# Fitting a nanobody to a DUF2283 protein

A lone methionine lies among the aspartates and glutamates on one face of a DUF2283 domain-containing protein from Methanobrevibacter. That face is our target, and the binder is a nanobody. Every structure and binding outcome here comes from a model, and none has been measured.

Target sequence: MSSGKPLIKNYDYECDALMLKYDGNYDYDYSLELSNDVIVDFDINGIPCAFEFLNASKLFGFDKSSLMNIKKINVSINVTSKLIELSTLIVVLVHNKSVSNRLRNSLANNVNLPELNLAFV

Starting nanobody: EVQLVESGGGVVQPGGSLRLSCVASRITFNHHLMAWYRQTPGNQRDWLATIVTSRRKKYADSVKGRFTVSRDNAKNTVYLQMNSLRPEDTALYYCRDFLSDYWGQGTLVTVSS

Numbering runs sequentially along each chain and follows no antibody scheme. At the start, the nanobody's three binding loops share the site: CDR1 meets target Y28, CDR2 reaches target E33 and I39, and CDR3 lies over target D12, K21 and the methionine, M19. A script chooses the substitutions, building each variant on the best design so far, called the parent.

## Around the three loops

Problem: What does R26F do in the binder's CDR1?

Solution: Predicted binding is about the same, so the parent stays. Neither arginine nor phenylalanine keeps a lasting contact with the target, which probably explains why such different chemistry matters so little.

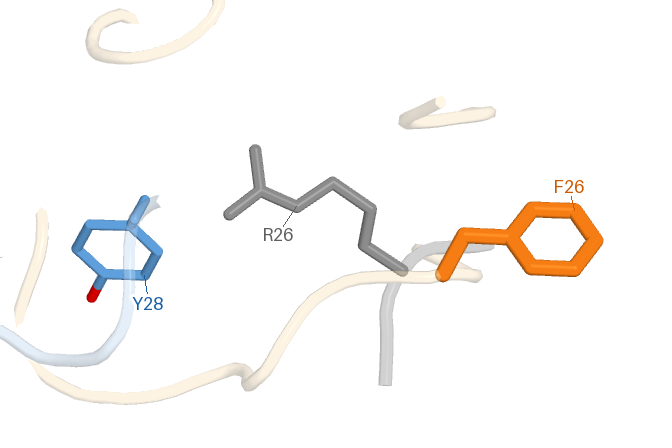
R26F near target Y28, with the old side chain in gray, the new one in orange and the target in blue. Each close-up shows one of several predicted models, with close polar atoms joined by dashes; the text counts only contacts that most of the models share.

Problem: How does T53N fare in CDR2?

Solution: It is expected to help, and this variant becomes the parent. Threonine only grazes target E33, whereas asparagine hydrogen-bonds to it. The amide reaches farther than threonine's hydroxyl, plausibly bringing a donor within range of the carboxylate.

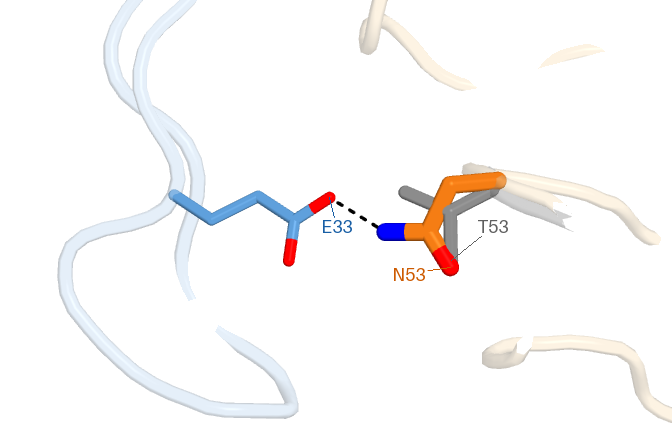
T53N beside target E33.

Problem: What happens with F29W+L99V?

Solution: The pair is expected to hurt and is dropped. Binder W29 brushes target Y28, where F29 has no lasting contact. Binder V99 keeps the backbone hydrogen bond to target K21, but trades leucine's packing against target Y28 and D41 for Y26 and E52. The shorter valine may fill this space less well, though either substitution could be responsible.

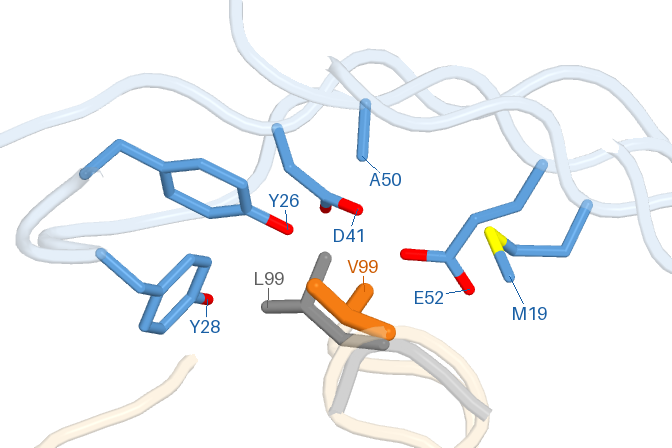
L99V among target M19, Y26, Y28, D41 and E52.

Problem: What about L99R+S100D, which places opposite charges side by side in CDR3?

Solution: This is expected to hurt badly, and the parent stands. Binder L99 rests against target Y28 and D41 in the parent, while S100 skims target K21. The variant has no reliably placed complex, so its contacts cannot tell us why.

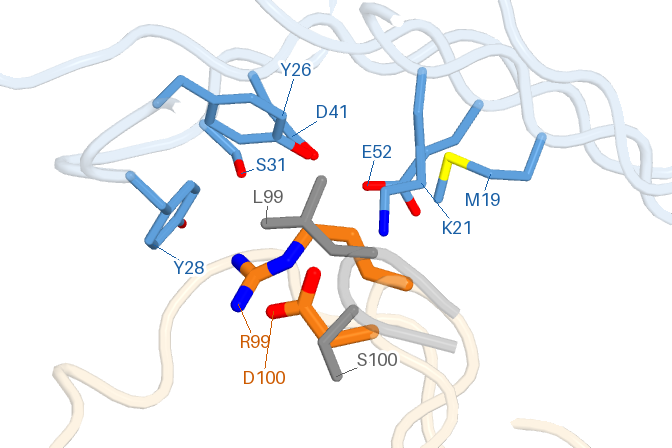
L99R+S100D with target M19, K21, Y26, Y28 and D41.

## CDR2 and the acidic strands

Problem: How does V52A+N53S+S100D compare with the parent?

Solution: The combination is expected to help, and all three substitutions carry forward. The nanobody shifts on the target. Where binder N53 bonds to target E33, S53 hydrogen-bonds to target S31, D41 and E52, with a backbone bond to E52 as well. Binder A52 keeps valine's contact with target I39 but leaves E33, which binder S54 now packs against and bonds to. Binder D100 has no steady partner.

Elsewhere, binder H31 settles against target Y28, and binder D46 is no longer near the like-charged target E14, although some packing on target L54 and D12 is lost. Smaller side chains may let CDR2 nestle into the polar strands, but no single substitution can take the credit.

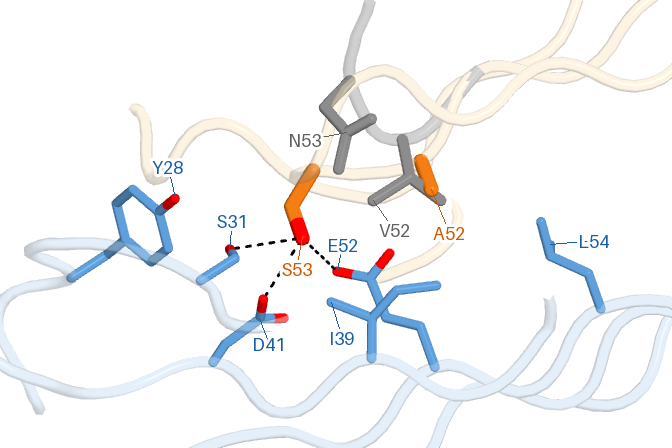
V52A+N53S near target S31, I39, D41 and E52, with the old binder laid onto the new pose.

## Around target M19, K21 and Y28

Problem: What follows from adding two arginines with N30R+L99R?

Solution: They are expected to hurt a great deal, and neither is kept. Binder position 30 lies against target Y28 before and after. Binder R99 retains leucine's packing on target M19 and K21 and adds a hydrogen bond to Y26, but puts a positive charge near that lysine. Repulsion may contribute, though it cannot be separated from the effect of N30R.

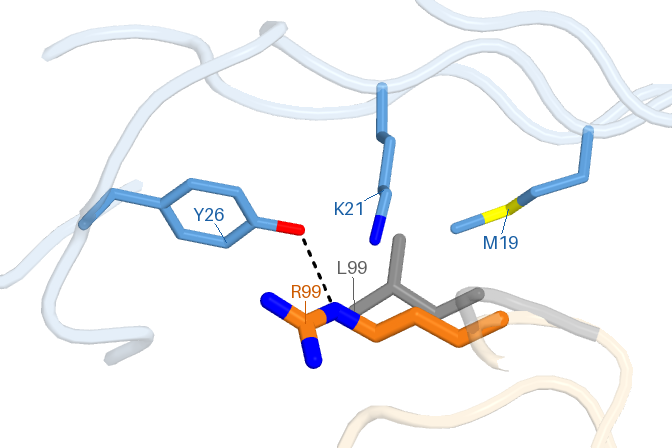
L99R beside target M19, K21 and Y26.

Problem: Does moving a side-chain branch with L99I matter?

Solution: Essentially no change is expected, and leucine stays. Both isomers pack against target M19 and K21, suggesting that either hydrophobic shape suits the methionine and the lysine's carbon stem.

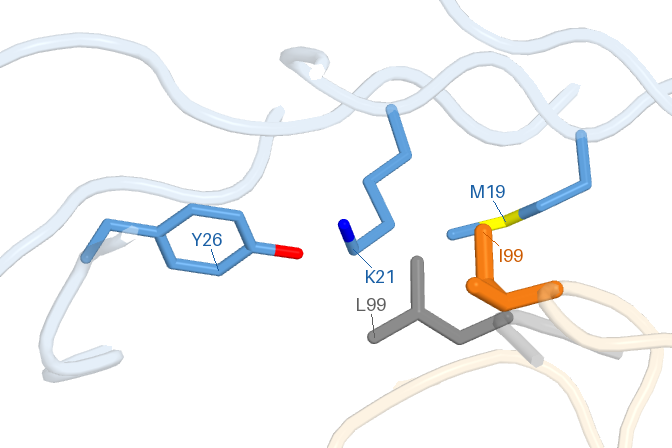
L99I beside target M19, K21 and Y26.

Problem: What does N30R+S53P do?

Solution: It is expected to hurt severely and is discarded. The model cannot place this variant with confidence. Proline has neither serine's hydroxyl nor a backbone NH, so losing the parent's bonds to target S31, D41 and E52 is a plausible cause. Replacing binder N30, which rests on target Y28, may also count.

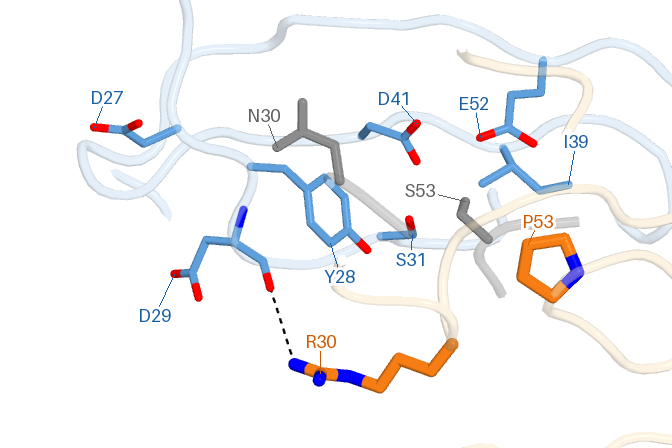
N30R+S53P with target Y28, S31, D41 and E52.

Problem: And R55G+L99R?

Solution: Together they are expected to help, giving a new parent. Binder position 55 has no lasting target contact as either residue. Where leucine packs on target M19 and K21, binder R99 lies along M19 and Y26, hydrogen-bonds to Y26 and makes a backbone bond with K21. Binder F98 loses its contact with target M19.

Arginine's long stem and polar tip seem suited to this mixed surface, while glycine may relax CDR2 or offset the added charge. Since L99R also appears in two much poorer variants, its value apparently depends on what accompanies it.

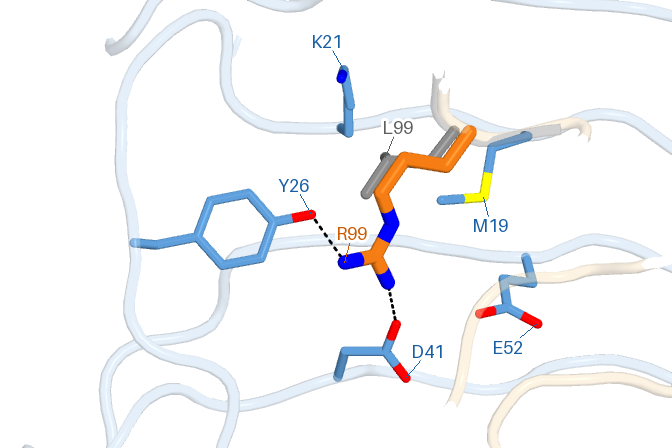
L99R among target M19, K21, Y26, D41 and E52.

Problem: What comes of exchanging two aromatic rings for leucines in F29L+F98L?

Solution: The exchange is expected to help, and both leucines are kept. Binder position 29 still has no steady partner. Binder L98 preserves the backbone bond to target N10 and the packing on D12, but gives up C15, while framework residue Y37 of the binder gains packing on target E14. A smaller residue at 98 may let the framework settle closer, though an indirect effect of F29L is also possible.

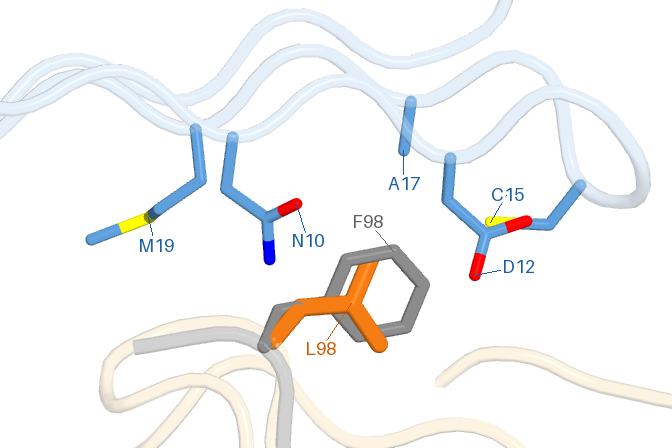
F98L among target N10, D12, C15, A17 and M19.

## Facing target S31, D41 and E52

Problem: How does N30R+S53R+R99L fare?

Solution: This variant is expected to hurt binding greatly, so the parent remains. No dependable pose emerges. Arginine at binder position 53 might seem a match for target D41 and E52, but it may be too bulky for serine's place. The variant also removes the side chain that bonds to target Y26 and changes one that grazes Y28, leaving the cause unresolved.

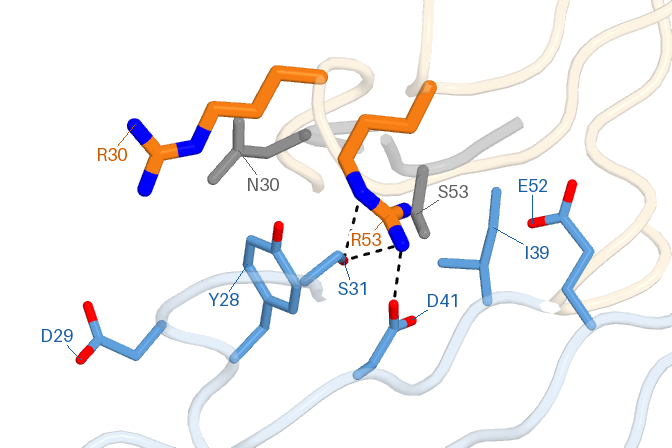
N30R+S53R with target Y28, S31, D41 and E52.

Problem: What if CDR2 takes S53Y+S54V+R56Q?

Solution: The set is expected to hurt sharply and is not kept. Its placement is uncertain, so only the parent offers clues. A large ring replaces binder S53, valine lacks the hydroxyl that S54 can offer target E33, and glutamine cannot reproduce R56's salt bridge to that glutamate. Any of these could matter.

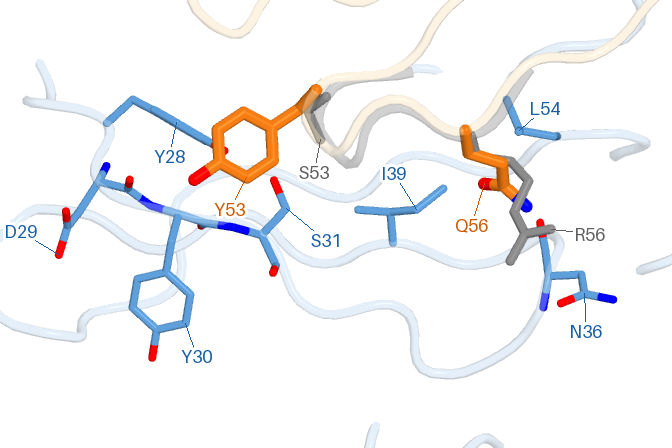
S53Y+R56Q near target S31, N36, I39 and L54, with the variant laid onto the parent's pose.

Problem: What is the effect of S53R+R56K?

Solution: Predicted binding falls steeply, and the parent is retained. Again there is no trustworthy pose. Lysine preserves the charge at binder position 56, though perhaps not arginine's bonding geometry with target E33 and N36. Crowding at position 53 is another plausible cause.

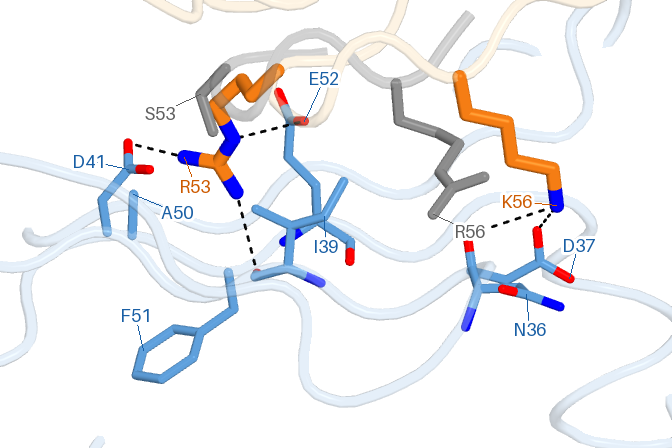
S53R+R56K with target N36, D37, I39, D41 and E52.

Problem: What does S53N do on its own?

Solution: It is expected to hurt badly, so serine stays. The parent's bonds to target S31, D41 and E52 give way to a complex the model cannot settle, and here one substitution is responsible. Asparagine improves on threonine in the earlier pose, where it reaches target E33, but the shifted interface seems to need serine's small size and hydroxyl.

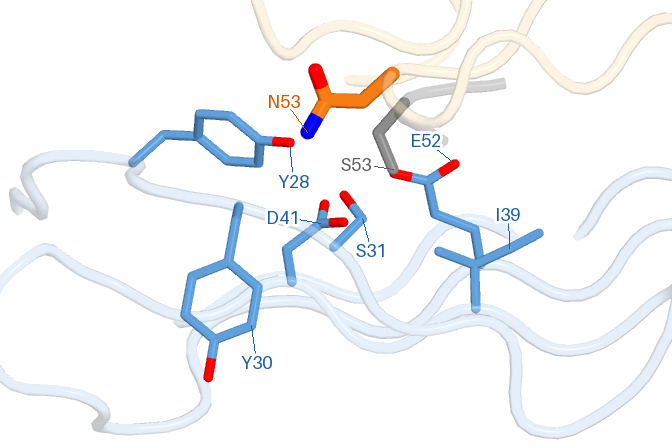
S53N near target S31, I39, D41 and E52, with the variant laid onto the parent's pose.

## From target E33 and I39 across to M19

Problem: How does R56D+L98F+R99V compare?

Solution: It is expected to hurt and is set aside. Binder D56 replaces a salt bridge to target E33 with a nearby like charge, and binder S54 loses its hold on E33 too. Binder V99 keeps target M19 and the K21 backbone bond but loses Y26. Binder F98 adds packing on target C15, A17 and M19, while binder Y37 leaves target E14. The extra packing apparently fails to repay the lost polar contacts.

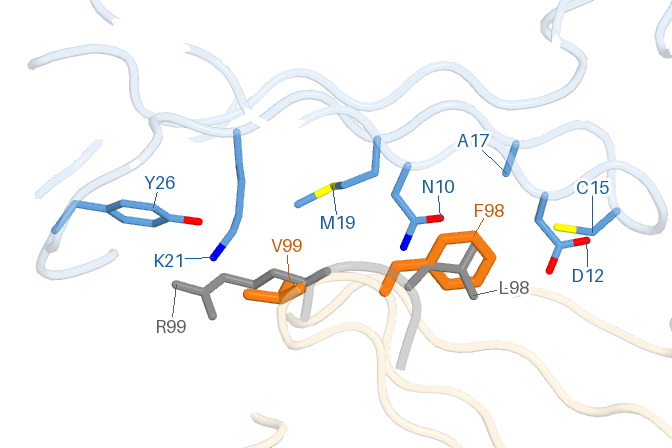
L98F+R99V among target D12, C15, A17, M19, K21 and Y26.

Problem: What happens when R56F+R99L makes two charged positions hydrophobic?

Solution: The swap is expected to hurt, and both arginines stay. Binder F56 still touches target L54 but loses E33 and N36. Binder L99 packs on target M19 and K21 without bonding to Y26. Although binder L33 gains contact with target E52 and L54, hydrophobic contact seems a poor trade for the arginines' polar bonds.

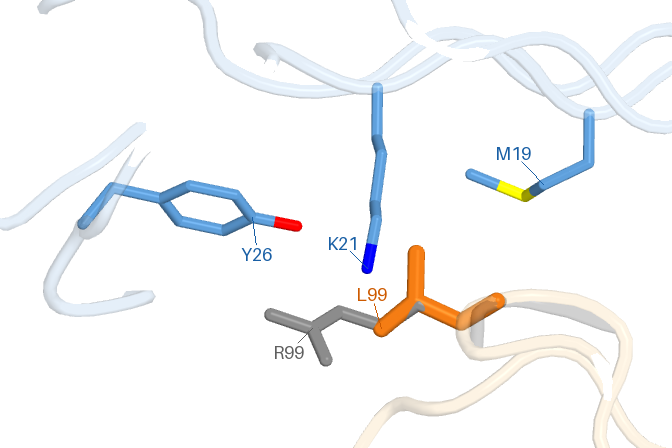
R99L beside target M19, K21 and Y26.

Problem: Where does A52T+S53P leave the design?

Solution: It is expected to hurt heavily, leaving the parent in place. Binder T52 gains a hydrogen bond to target E33 that alanine cannot make, but P53 merely rests against target S31 and I39, with serine's bonds gone. Binder H31 also leaves target Y28, and binder D46 is back near target E14. The lost serine network is the likeliest explanation, given the result for S53N.

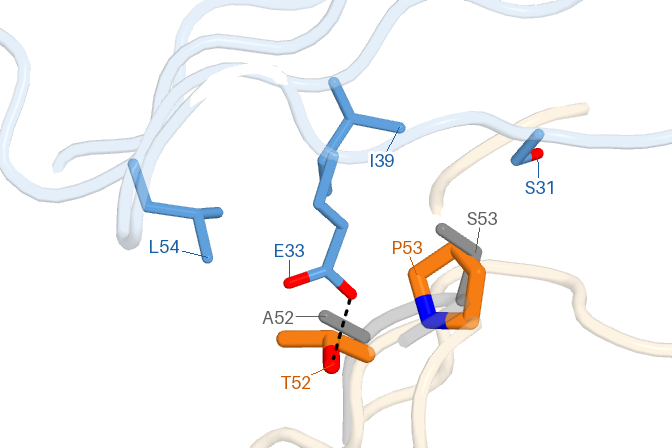
A52T+S53P near target S31, E33, I39 and L54, with the old binder laid onto the new pose.

Problem: What about S54L+R99G?

Solution: This pair is expected to hurt a lot and is dropped. Binder L54 lies against target S31, L32 and E33 but lacks serine's hydrogen bond to E33. Binder G99 only skims target M19 and K21 and has nothing to offer Y26. Both loops probably pay a price, in unknown shares.

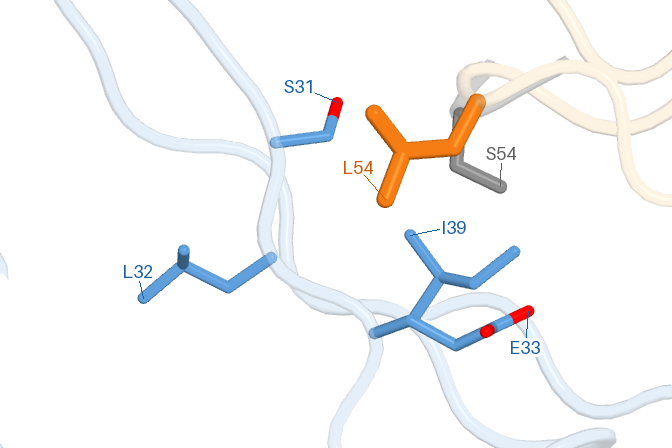
S54L among target S31, L32, E33 and I39.

Problem: How do the two tyrosines of A52Y+R99Y fare?

Solution: They are expected to hurt severely, and the parent holds. Binder Y52 packs against target I39 and L54, which alanine only brushes. Binder Y99 packs on target M19 and K21 and bonds to D41 instead of Y26. These contacts alone do not explain the drop. Binder K58 gains a bond to target N55 but loses its salt bridge to D37 and its packing on L54, hinting that the added bulk disturbs the fit nearby.

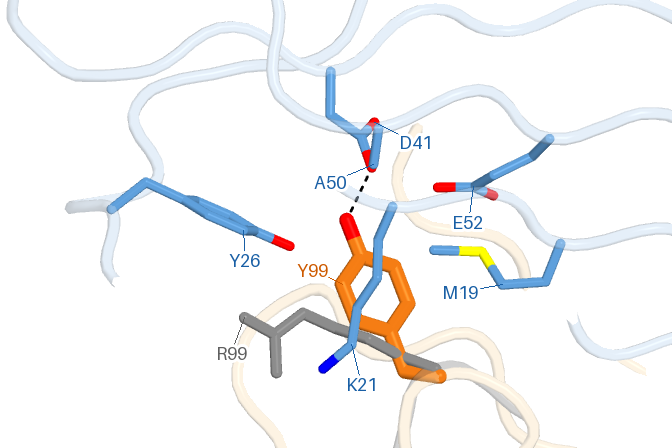
R99Y among target M19, K21, Y26, D41 and E52.

## The whole interface

The best design is the parent formed by F29L+F98L, and it is predicted to bind far better than the starting nanobody, with a confidently modelled interface. Altogether it carries F29L+V52A+T53S+R55G+F98L+L99R+S100D.

Final nanobody: EVQLVESGGGVVQPGGSLRLSCVASRITLNHHLMAWYRQTPGNQRDWLATIASSGRKKYADSVKGRFTVSRDNAKNTVYLQMNSLRPEDTALYYCRDLRDDYWGQGTLVTVSS

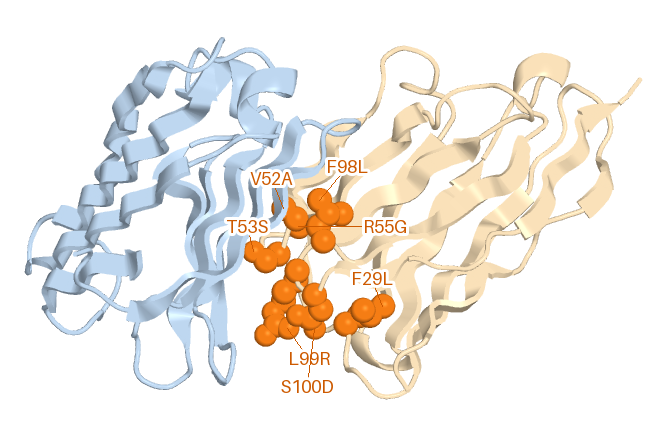
The final complex, with the target in pale blue, the binder in pale orange and side chains that differ from the start as orange spheres.

## What this target wants from a binder

The predictions favor a compact, polar CDR2. The clearest preference is serine at binder position 53, bonded to target S31, D41 and E52. Around it, the favored design has a small alanine at 52, a serine at 54 bonded to target E33, and positive side chains at 56 and 58 that pair with target E33 and D37.

In CDR3, binder R96 and L98 engage target N10 and D12, and D100 forms a salt bridge with target K21 in the final model. Position 99 appears to need enough side chain to cover target M19. Leucine and isoleucine are comparable, while arginine, favored together with R55G, also bonds to target Y26. Binder H31 and L33 add packing on target Y28 and M19, and the binder's Y37 and W47 cover target D12, E14 and C15, though no variant tests these four.

The predictions disfavor replacing binder S53, even with asparagine. On weaker evidence from combined substitutions, they also disfavor larger residues at 52 and 54, losing the arginine at 56, valine or glycine at 99, and arginine at 30. Acidic as this target is, positive charge seems to be favored only where the side chain has room and a partner to bond with.